# Side-chain changes in a minibinder against serine O-acetyltransferase

The target is serine O-acetyltransferase from Niabella, possibly a single domain of it.

Target sequence: MSSKNFIKLLLQNNAKLGNLPDKDLAHQFIDDIFQFLFIPKTGVNQKESDLEKGFYSLQSHLATLIYDVVNDGAKSQQAVEVFFAALPDIYATLQDDAAAFVANDPAALNVSQILQTYPGFYAIAVYRISNQLRKQGIRGLPRLFAEYAHSKTGIDIHPYATIGKNFL

Starting binder sequence: MVDLEDIESLRVYVKRNGEWILKHEFTREEQPSDLAFFAELFGNLRNFVPEDEELPADFDPDNPVLVRFRRRR

Structure prediction before any mutation:
């Protein structure tokens, strides 16, 4: 095969792959939403307007990722709205998970330490986020999120797994 | 705020390793519903900038998505 023909083949095949989620953007979303929920950026002078800005930024970020999968603006908007409507319940469940870590780990100082430092908690947080999108029928992203959490923590929780409240 | 009617085209960029990488291009003629979606999604965000302008001082560096648009002539 000539180099010219190989380059044409690559171009043709790359066009078929254009509907795949952006892996780097997906990884960044996971880090950004976890930080938004549990790791305050400024610590001392955080304002409601800073949180609102971050919240809208996360919505635009996820909407862009979902658009890559569904290729439909209306479906993307609906999926983002459903996800962020569920986020308060996901957050409450994760706070219960963190409390369970404290209760079952004699080395743990407090809930704040779990939220900010424990890889097991990070892995469960990514699982619950990815599981929400899986329940919504959003393809590709739940797997990308889970693989990223595995790469960071060594902990592999499949997005389709069923994990109830207070997992430990 | 830029009216949706005034937008001829827009480009969606994502930030990767400190660089803006083009992800999507939409025109009013070929993809009006996708153009409208991104224009409405970003219309009140600071990361919505005319194609020929520098990023503004109040640009949101924490949002890894940037939309640039061209106005209708």
């Amino acid at each position: 095969m000539s180099s010219k023909n190989f380059i044409k083949l690559l171009l043709q095949n790359n066009a078929k792959l254009g509907n795949l989620p952006d892996k780097d953007l997906a990884h960044q979303f996971i880090d950004d939403i976890f930080q938004f929920l549990f790791i305050p950026k400024t610590g001392v002078n955080q304002k409601e307007s800073d949180l609102e800005k971050g919240f809208y930024s996360l919505q635009s970020h996820l909407a862009t990722l979902i658009y890559d999968v569904v290729n439909d603006g209306a479906k993307s908007q609906q999926a983002v709205e459903v996800f962020f409507a569920a986020l308060p319940d996901i957050y409450a469940t994760l706070q219960d998970d963190a409390a369970a870590f404290v209760a079952n780990d004699p080395a743990a100082l407090n809930v704040s330490q779990i939220l900010q430092t424990y890889p097991g908690f990070y892995a469960i947080a990514v699982y619950r986020i990815s599981n929400q999108l899986r329940k919504q029928g959003i393809r590709g992203l739940p797997r990308l999120f889970a693989e990223y959490a595995h790469s960071k923590t060594g902990i592999d929780i499949h997005p389709y797994a069923t994990i109830g409240k207070n997992f430990l | 705020m830029v009216d949706l009617e005034d937008i001829e085209s827009l480009r969606v960029y994502v930030k990767r390793n400190g660089e803006w990488i083009l992800k999507h291009e939409f025109t009013r003629e070929e993809q009006p519903s996708d153009l409208a979606f991104f224009a409405e999604l970003f219309g009140n965000l600071r990361n919505f900038v005319p194609e020929d302008e520098e990023l503004p001082a109040d640009f949101d560096p924490d949002n890894p998505v940037l939309v640039r648009f061209r106005r209708r002539r």

All structures and binding outcomes here are computational predictions, and none has been measured.

## Trial 1: Phe26Ala

Phe26Ala, in the binder's second strand, ranks worse than the starting design. The phenylalanine ring lies against target Tyr67, and alanine probably leaves too little side chain to cover it. The variant cannot be placed reliably on the target, so its contacts are unknown.

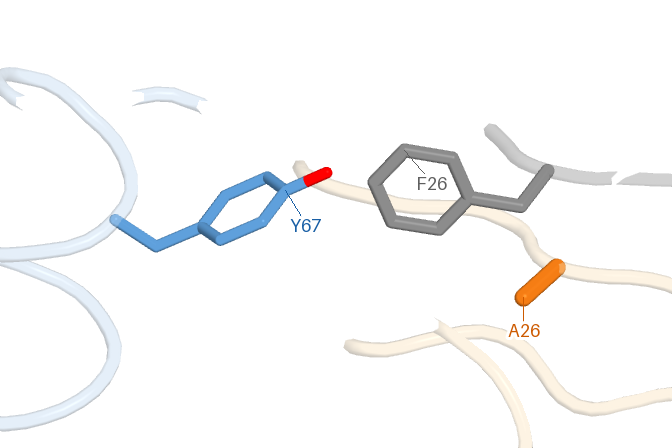
Phe26Ala beside target Tyr67, with the old side chain gray, the new one orange and target residues blue. Throughout, dashed lines are the polar contacts of just the one model drawn; the discussion ignores those that don't recur across predictions.

## Trial 2: Leu41Asn

Leu41Asn, in the binder's helix, is predicted to improve binding greatly. Leucine rests on target Ser60 and Ala63; asparagine keeps the Ala63 contact and hydrogen-bonds to target Gln59 and Gln77, suggesting that this site rewards a polar group. Other contacts shift too, with binder Phe37 reaching target Ala63 and Val80. This becomes the best design so far.

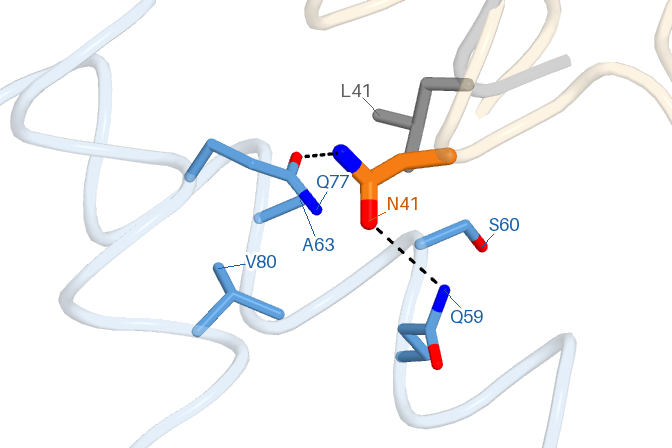
Leu41Asn with target Gln59, Ser60, Ala63, Gln77 and Val80.

## Trial 3: Phe26Asn

With Phe26Asn, the modelled interface deteriorates relative to the Asn41 design. The strand residue trades its packing on target Tyr67 for a hydrogen bond to it, which apparently cannot replace the broad contact of a ring.

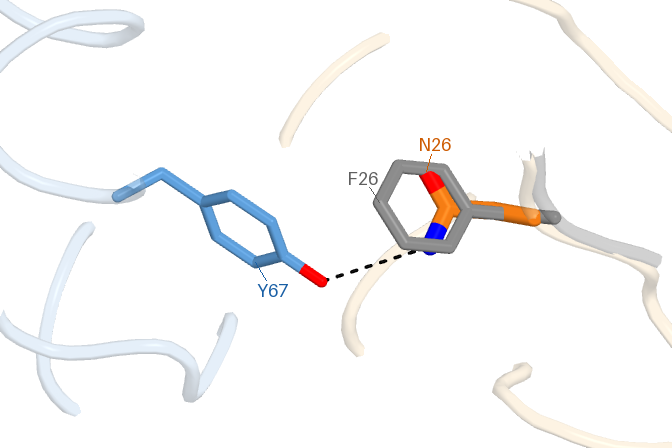
Phe26Asn next to target Tyr67.

## Trial 4: Val14Lys

Val14Lys, in the first strand, ranks worse. Valine only grazes target Asp22, whereas lysine forms a salt bridge with target Asp68. However, binder Lys23 loses its own bridge to Asp68 and its hydrogen bond to the target's Leu20 backbone. The new charge seems to displace an existing partner.

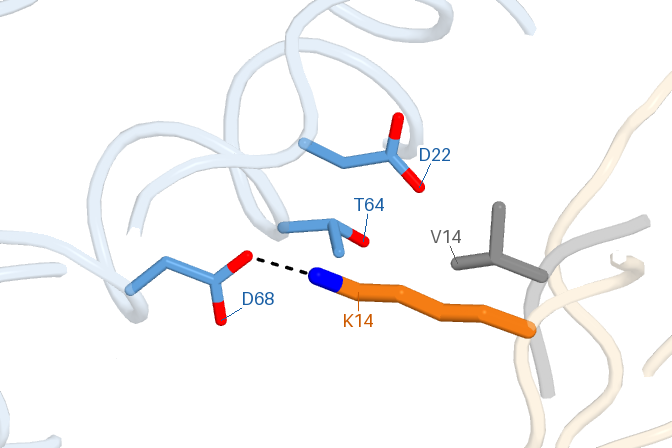
Val14Lys with target Asp22, Thr64 and Asp68.

## Trial 5: Leu45Met

Leu45Met, in the loop after the binder's helix, is predicted to impair binding. Both side chains lie against target Tyr56 and Ser57, so the contacts do not explain the difference.

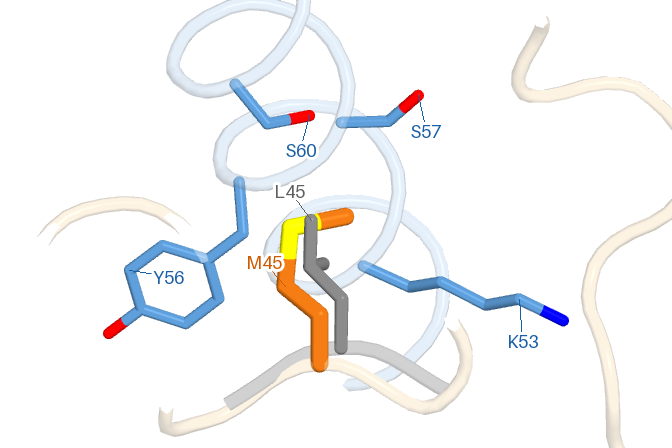
Leu45Met near target Lys53, Tyr56, Ser57 and Ser60.

## Trial 6: Leu45Glu

Leu45Glu ranks worse than the best design so far. Glutamate hydrogen-bonds to target Ser60 and the Ser57 backbone but gives up leucine's contact with Tyr56, while binder Asn41 loses its bond to target Gln59. The new bonds may not repay these losses and the cost of drawing a charge out of water.

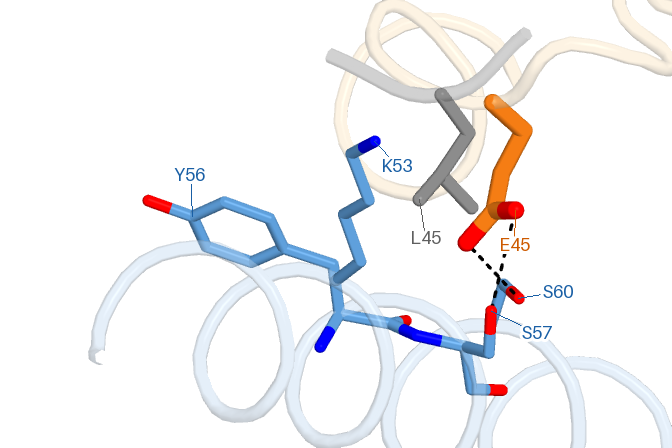
Leu45Glu near target Lys53, Tyr56, Ser57 and Ser60.

## Trial 7: Leu45Tyr

Leu45Tyr leaves predicted binding about the same. Tyrosine keeps the contacts with target Tyr56 and Ser57 and adds Ser60, but binder Phe38 comes away from target Thr64. Gain and loss may cancel, and leucine stays.

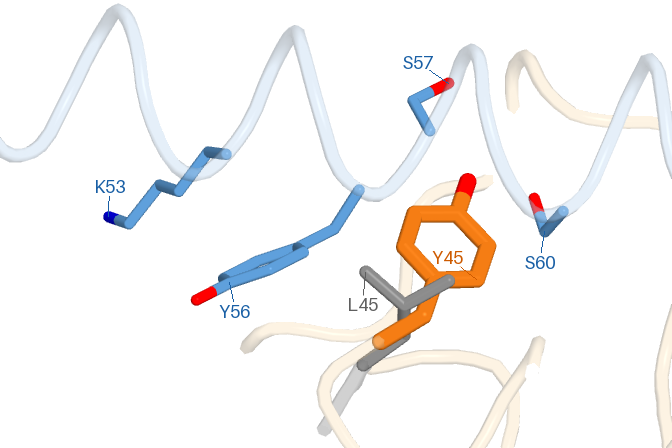
Leu45Tyr near target Lys53, Tyr56, Ser57 and Ser60.

## Trial 8: Arg16Phe

The modelled interface deteriorates with Arg16Phe, in the first strand. Arginine forms a salt bridge with target Asp22, while phenylalanine merely brushes Asp24. An uncharged ring is probably a poor partner for this acidic patch.

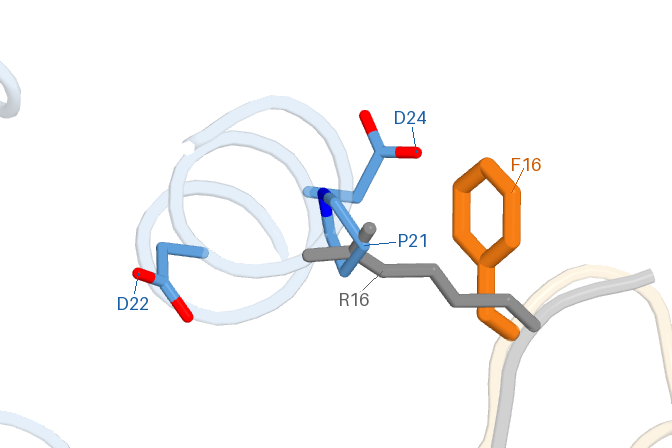
Arg16Phe with target Pro21, Asp22 and Asp24.

## Trial 9: Lys23Leu

Lys23Leu, in the second strand, is predicted to impair binding. Lysine's amino group bonds to the target's Leu20 backbone and pairs with Asp68. Leucine can do neither and hardly reaches Thr64 or Asp68, which likely accounts for the decline.

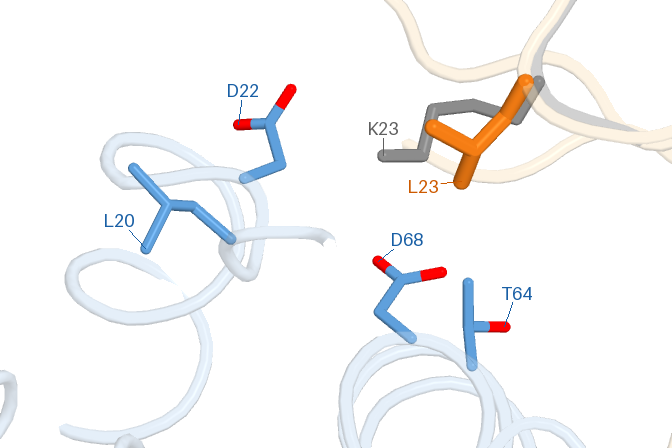
Lys23Leu with target Leu20, Asp22, Thr64 and Asp68.

## Trial 10: Phe42Lys

Phe42Lys, in the binder's helix, ranks worse. Phenylalanine sits on target Ser60, but lysine contacts Tyr56 instead, and hydrogen bonds from binder Lys23, Asn41 and Asn63 disappear. The ring may help seat the binder as a whole.

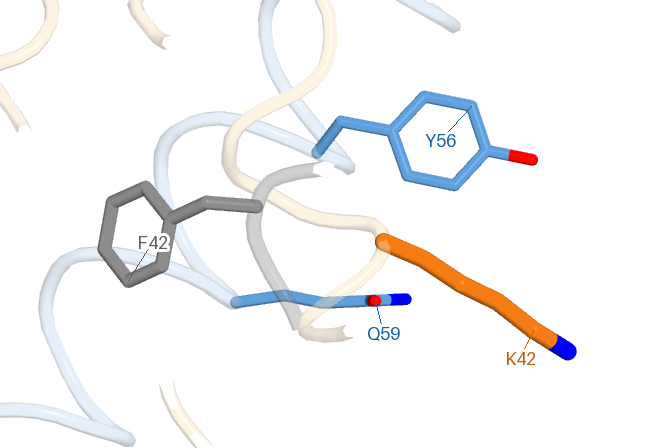
Phe42Lys with target Tyr56 and Gln59, the old binder overlaid on the new pose.

## Trial 11: Arg16Tyr

Arg16Tyr is predicted to impair binding severely. Like phenylalanine, tyrosine forfeits the salt bridge to target Asp22 and makes only glancing contact with Asp24. Both results suggest that the positive charge matters. Here binder Asn41 also loses its bond to target Gln59, which may add to the cost.

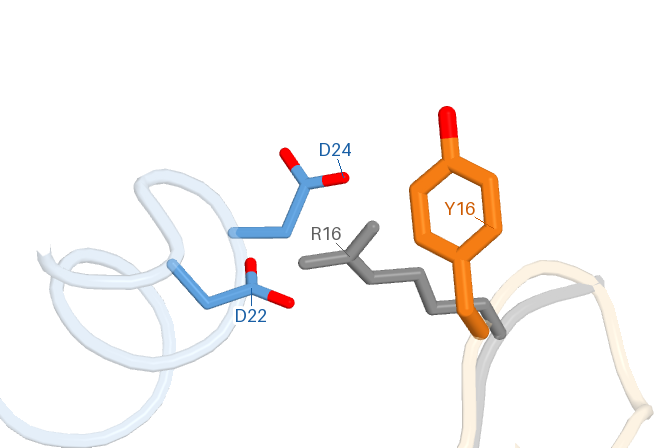
Arg16Tyr with target Asp22 and Asp24.

## Trial 12: Asn41Tyr

Asn41Tyr ranks better and becomes the best design so far. Asparagine's hydrogen bonds to target Gln59 and Gln77 give way to packing against both residues, with Ala63 retained and Val80 added. Those bonds are therefore dispensable. Since both replacements outrank leucine, what may count is spanning the two glutamines, which the ring does with more surface.

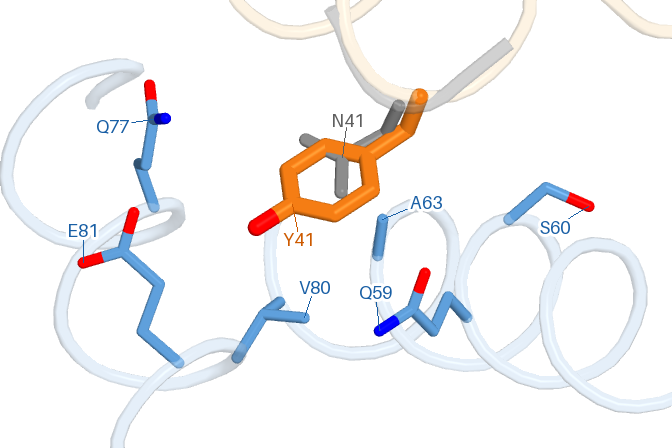
Asn41Tyr among target Gln59, Ser60, Ala63, Gln77, Val80 and Glu81.

## Trial 13: Phe26Gln

Phe26Gln ranks far worse than the Tyr41 design. Glutamine scarcely meets target Tyr67, where phenylalanine packs, and binder Phe37 loses contact with target Val80. Together with alanine and asparagine, this points to a need for a large nonpolar face at position 26.

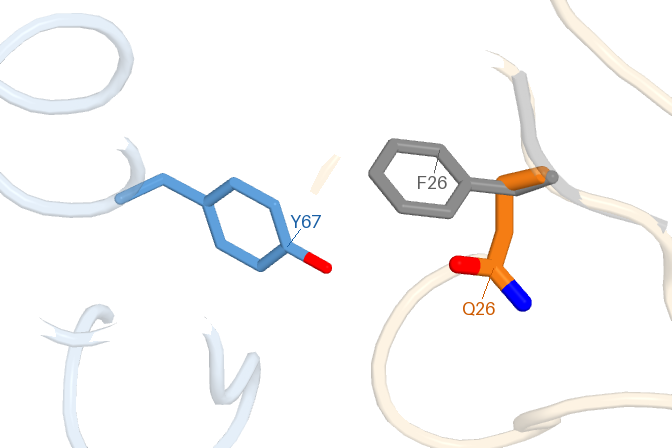
Phe26Gln next to target Tyr67.

## Trial 14: His24Lys

With His24Lys, in the second strand, the modelled interface deteriorates. Both residues lie against target Tyr67, but lysine lacks histidine's hydrogen bond to Asp68 and forms no salt bridge in its place. Neighboring binder Lys23 also loses its bond to the target's Leu20 backbone, so the long, charged side chain may unsettle this region.

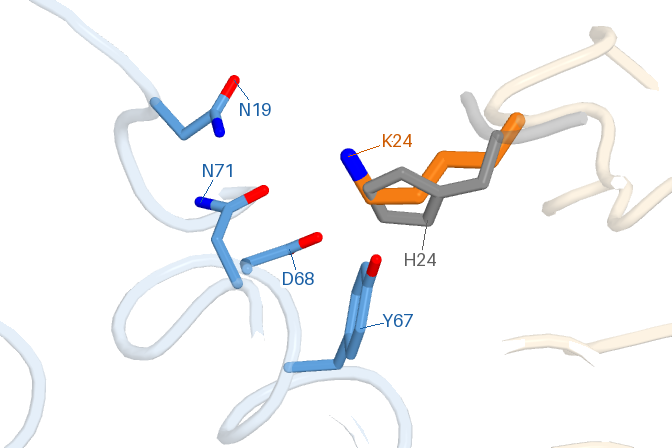
His24Lys with target Asn19, Tyr67, Asp68 and Asn71.

## Trial 15: Phe42Met

Phe42Met is predicted to impair binding substantially. Methionine still rests on target Ser60, so the local contact does not explain the drop. As with lysine here, binder Lys23 and Asn63 lose hydrogen bonds to target Leu20 and His61, hinting that a rigid ring supports the pose better than a flexible chain.

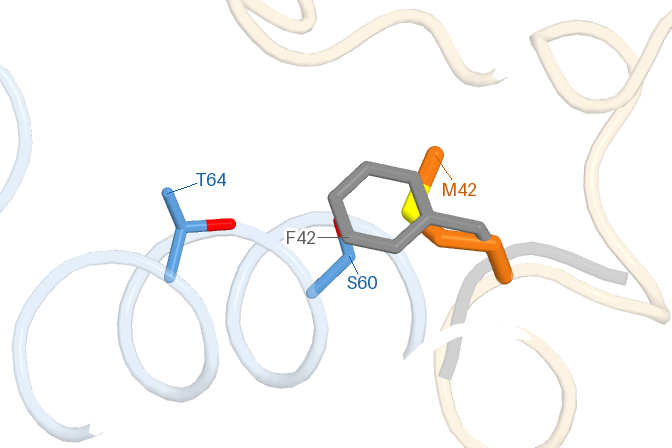
Phe42Met with target Ser60 and Thr64.

## Trial 16: His24Asn

His24Asn ranks about level with the best design so far. Asparagine keeps the packing on target Tyr67 and drops the hydrogen bond to Asp68, with no shifts elsewhere. Losing that bond alone is thus unlikely to explain the lysine result. Histidine stays.

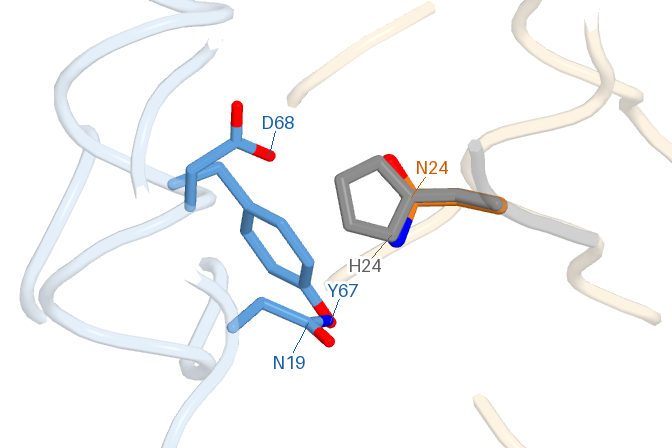
His24Asn with target Asn19, Tyr67 and Asp68.

## Trial 17: Phe37Tyr

Phe37Tyr, in the binder's helix, is predicted to improve binding and is kept. The ring preserves its contacts with target Ala63, Tyr67, Gly73, Ser76, Gln77 and Val80, while the added hydroxyl hydrogen-bonds to the Ala63 backbone. The gain probably comes from adding a polar anchor without sacrificing packing.

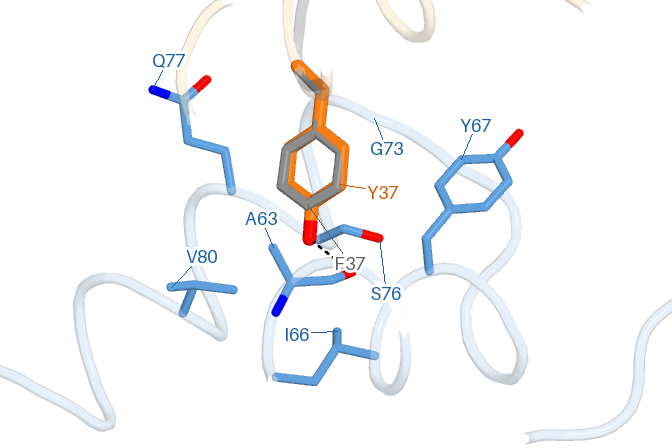
Phe37Tyr among target Ala63, Ile66, Tyr67, Gly73, Ser76, Gln77 and Val80.

## The final design

The best design overall carries Phe37Tyr + Leu41Tyr, the latter reached through asparagine. It ranks far better than the start, and its interface is predicted with confidence.

Final binder sequence: MVDLEDIESLRVYVKRNGEWILKHEFTREEQPSDLAYFAEYFGNLRNFVPEDEELPADFDPDNPVLVRFRRRR

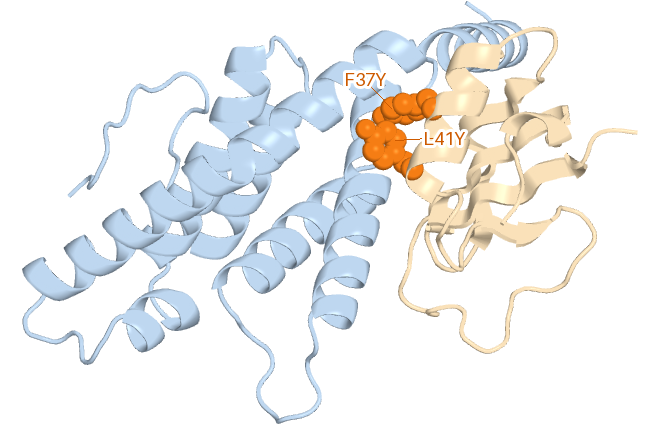
The final complex, with the target pale blue, the binder pale orange and side chains that differ from the start as orange spheres.

## What this target wants from a binder

The predictions favor aromatic side chains against the target's helices. Binder Tyr37 fits among target Ala63, Tyr67 and Val80 while bonding to the backbone, and binder Tyr41 spans target Gln59 and Gln77. Phenylalanine is preferred at binder position 26, against target Tyr67, and at position 42, against Ser60. Binder Asp34, Phe38 and the stretch from Asp62 to Val65 also contact the target, though their preferences are untested.

The target's acidic residues favor positive partners in specific places: binder Arg16 for Asp22, and binder Lys23 for Asp68 and the Leu20 backbone. Binder position 24 accepts histidine or asparagine, and position 45 accepts leucine or tyrosine.

The models argue against replacing the rings at 26 and 42 with small or flexible side chains, removing the charges at 16 and 23, adding lysine at 14 or 24, and placing methionine or glutamate at 45. A new hydrogen bond or salt bridge is no guarantee of better predicted binding when it costs a contact already in place.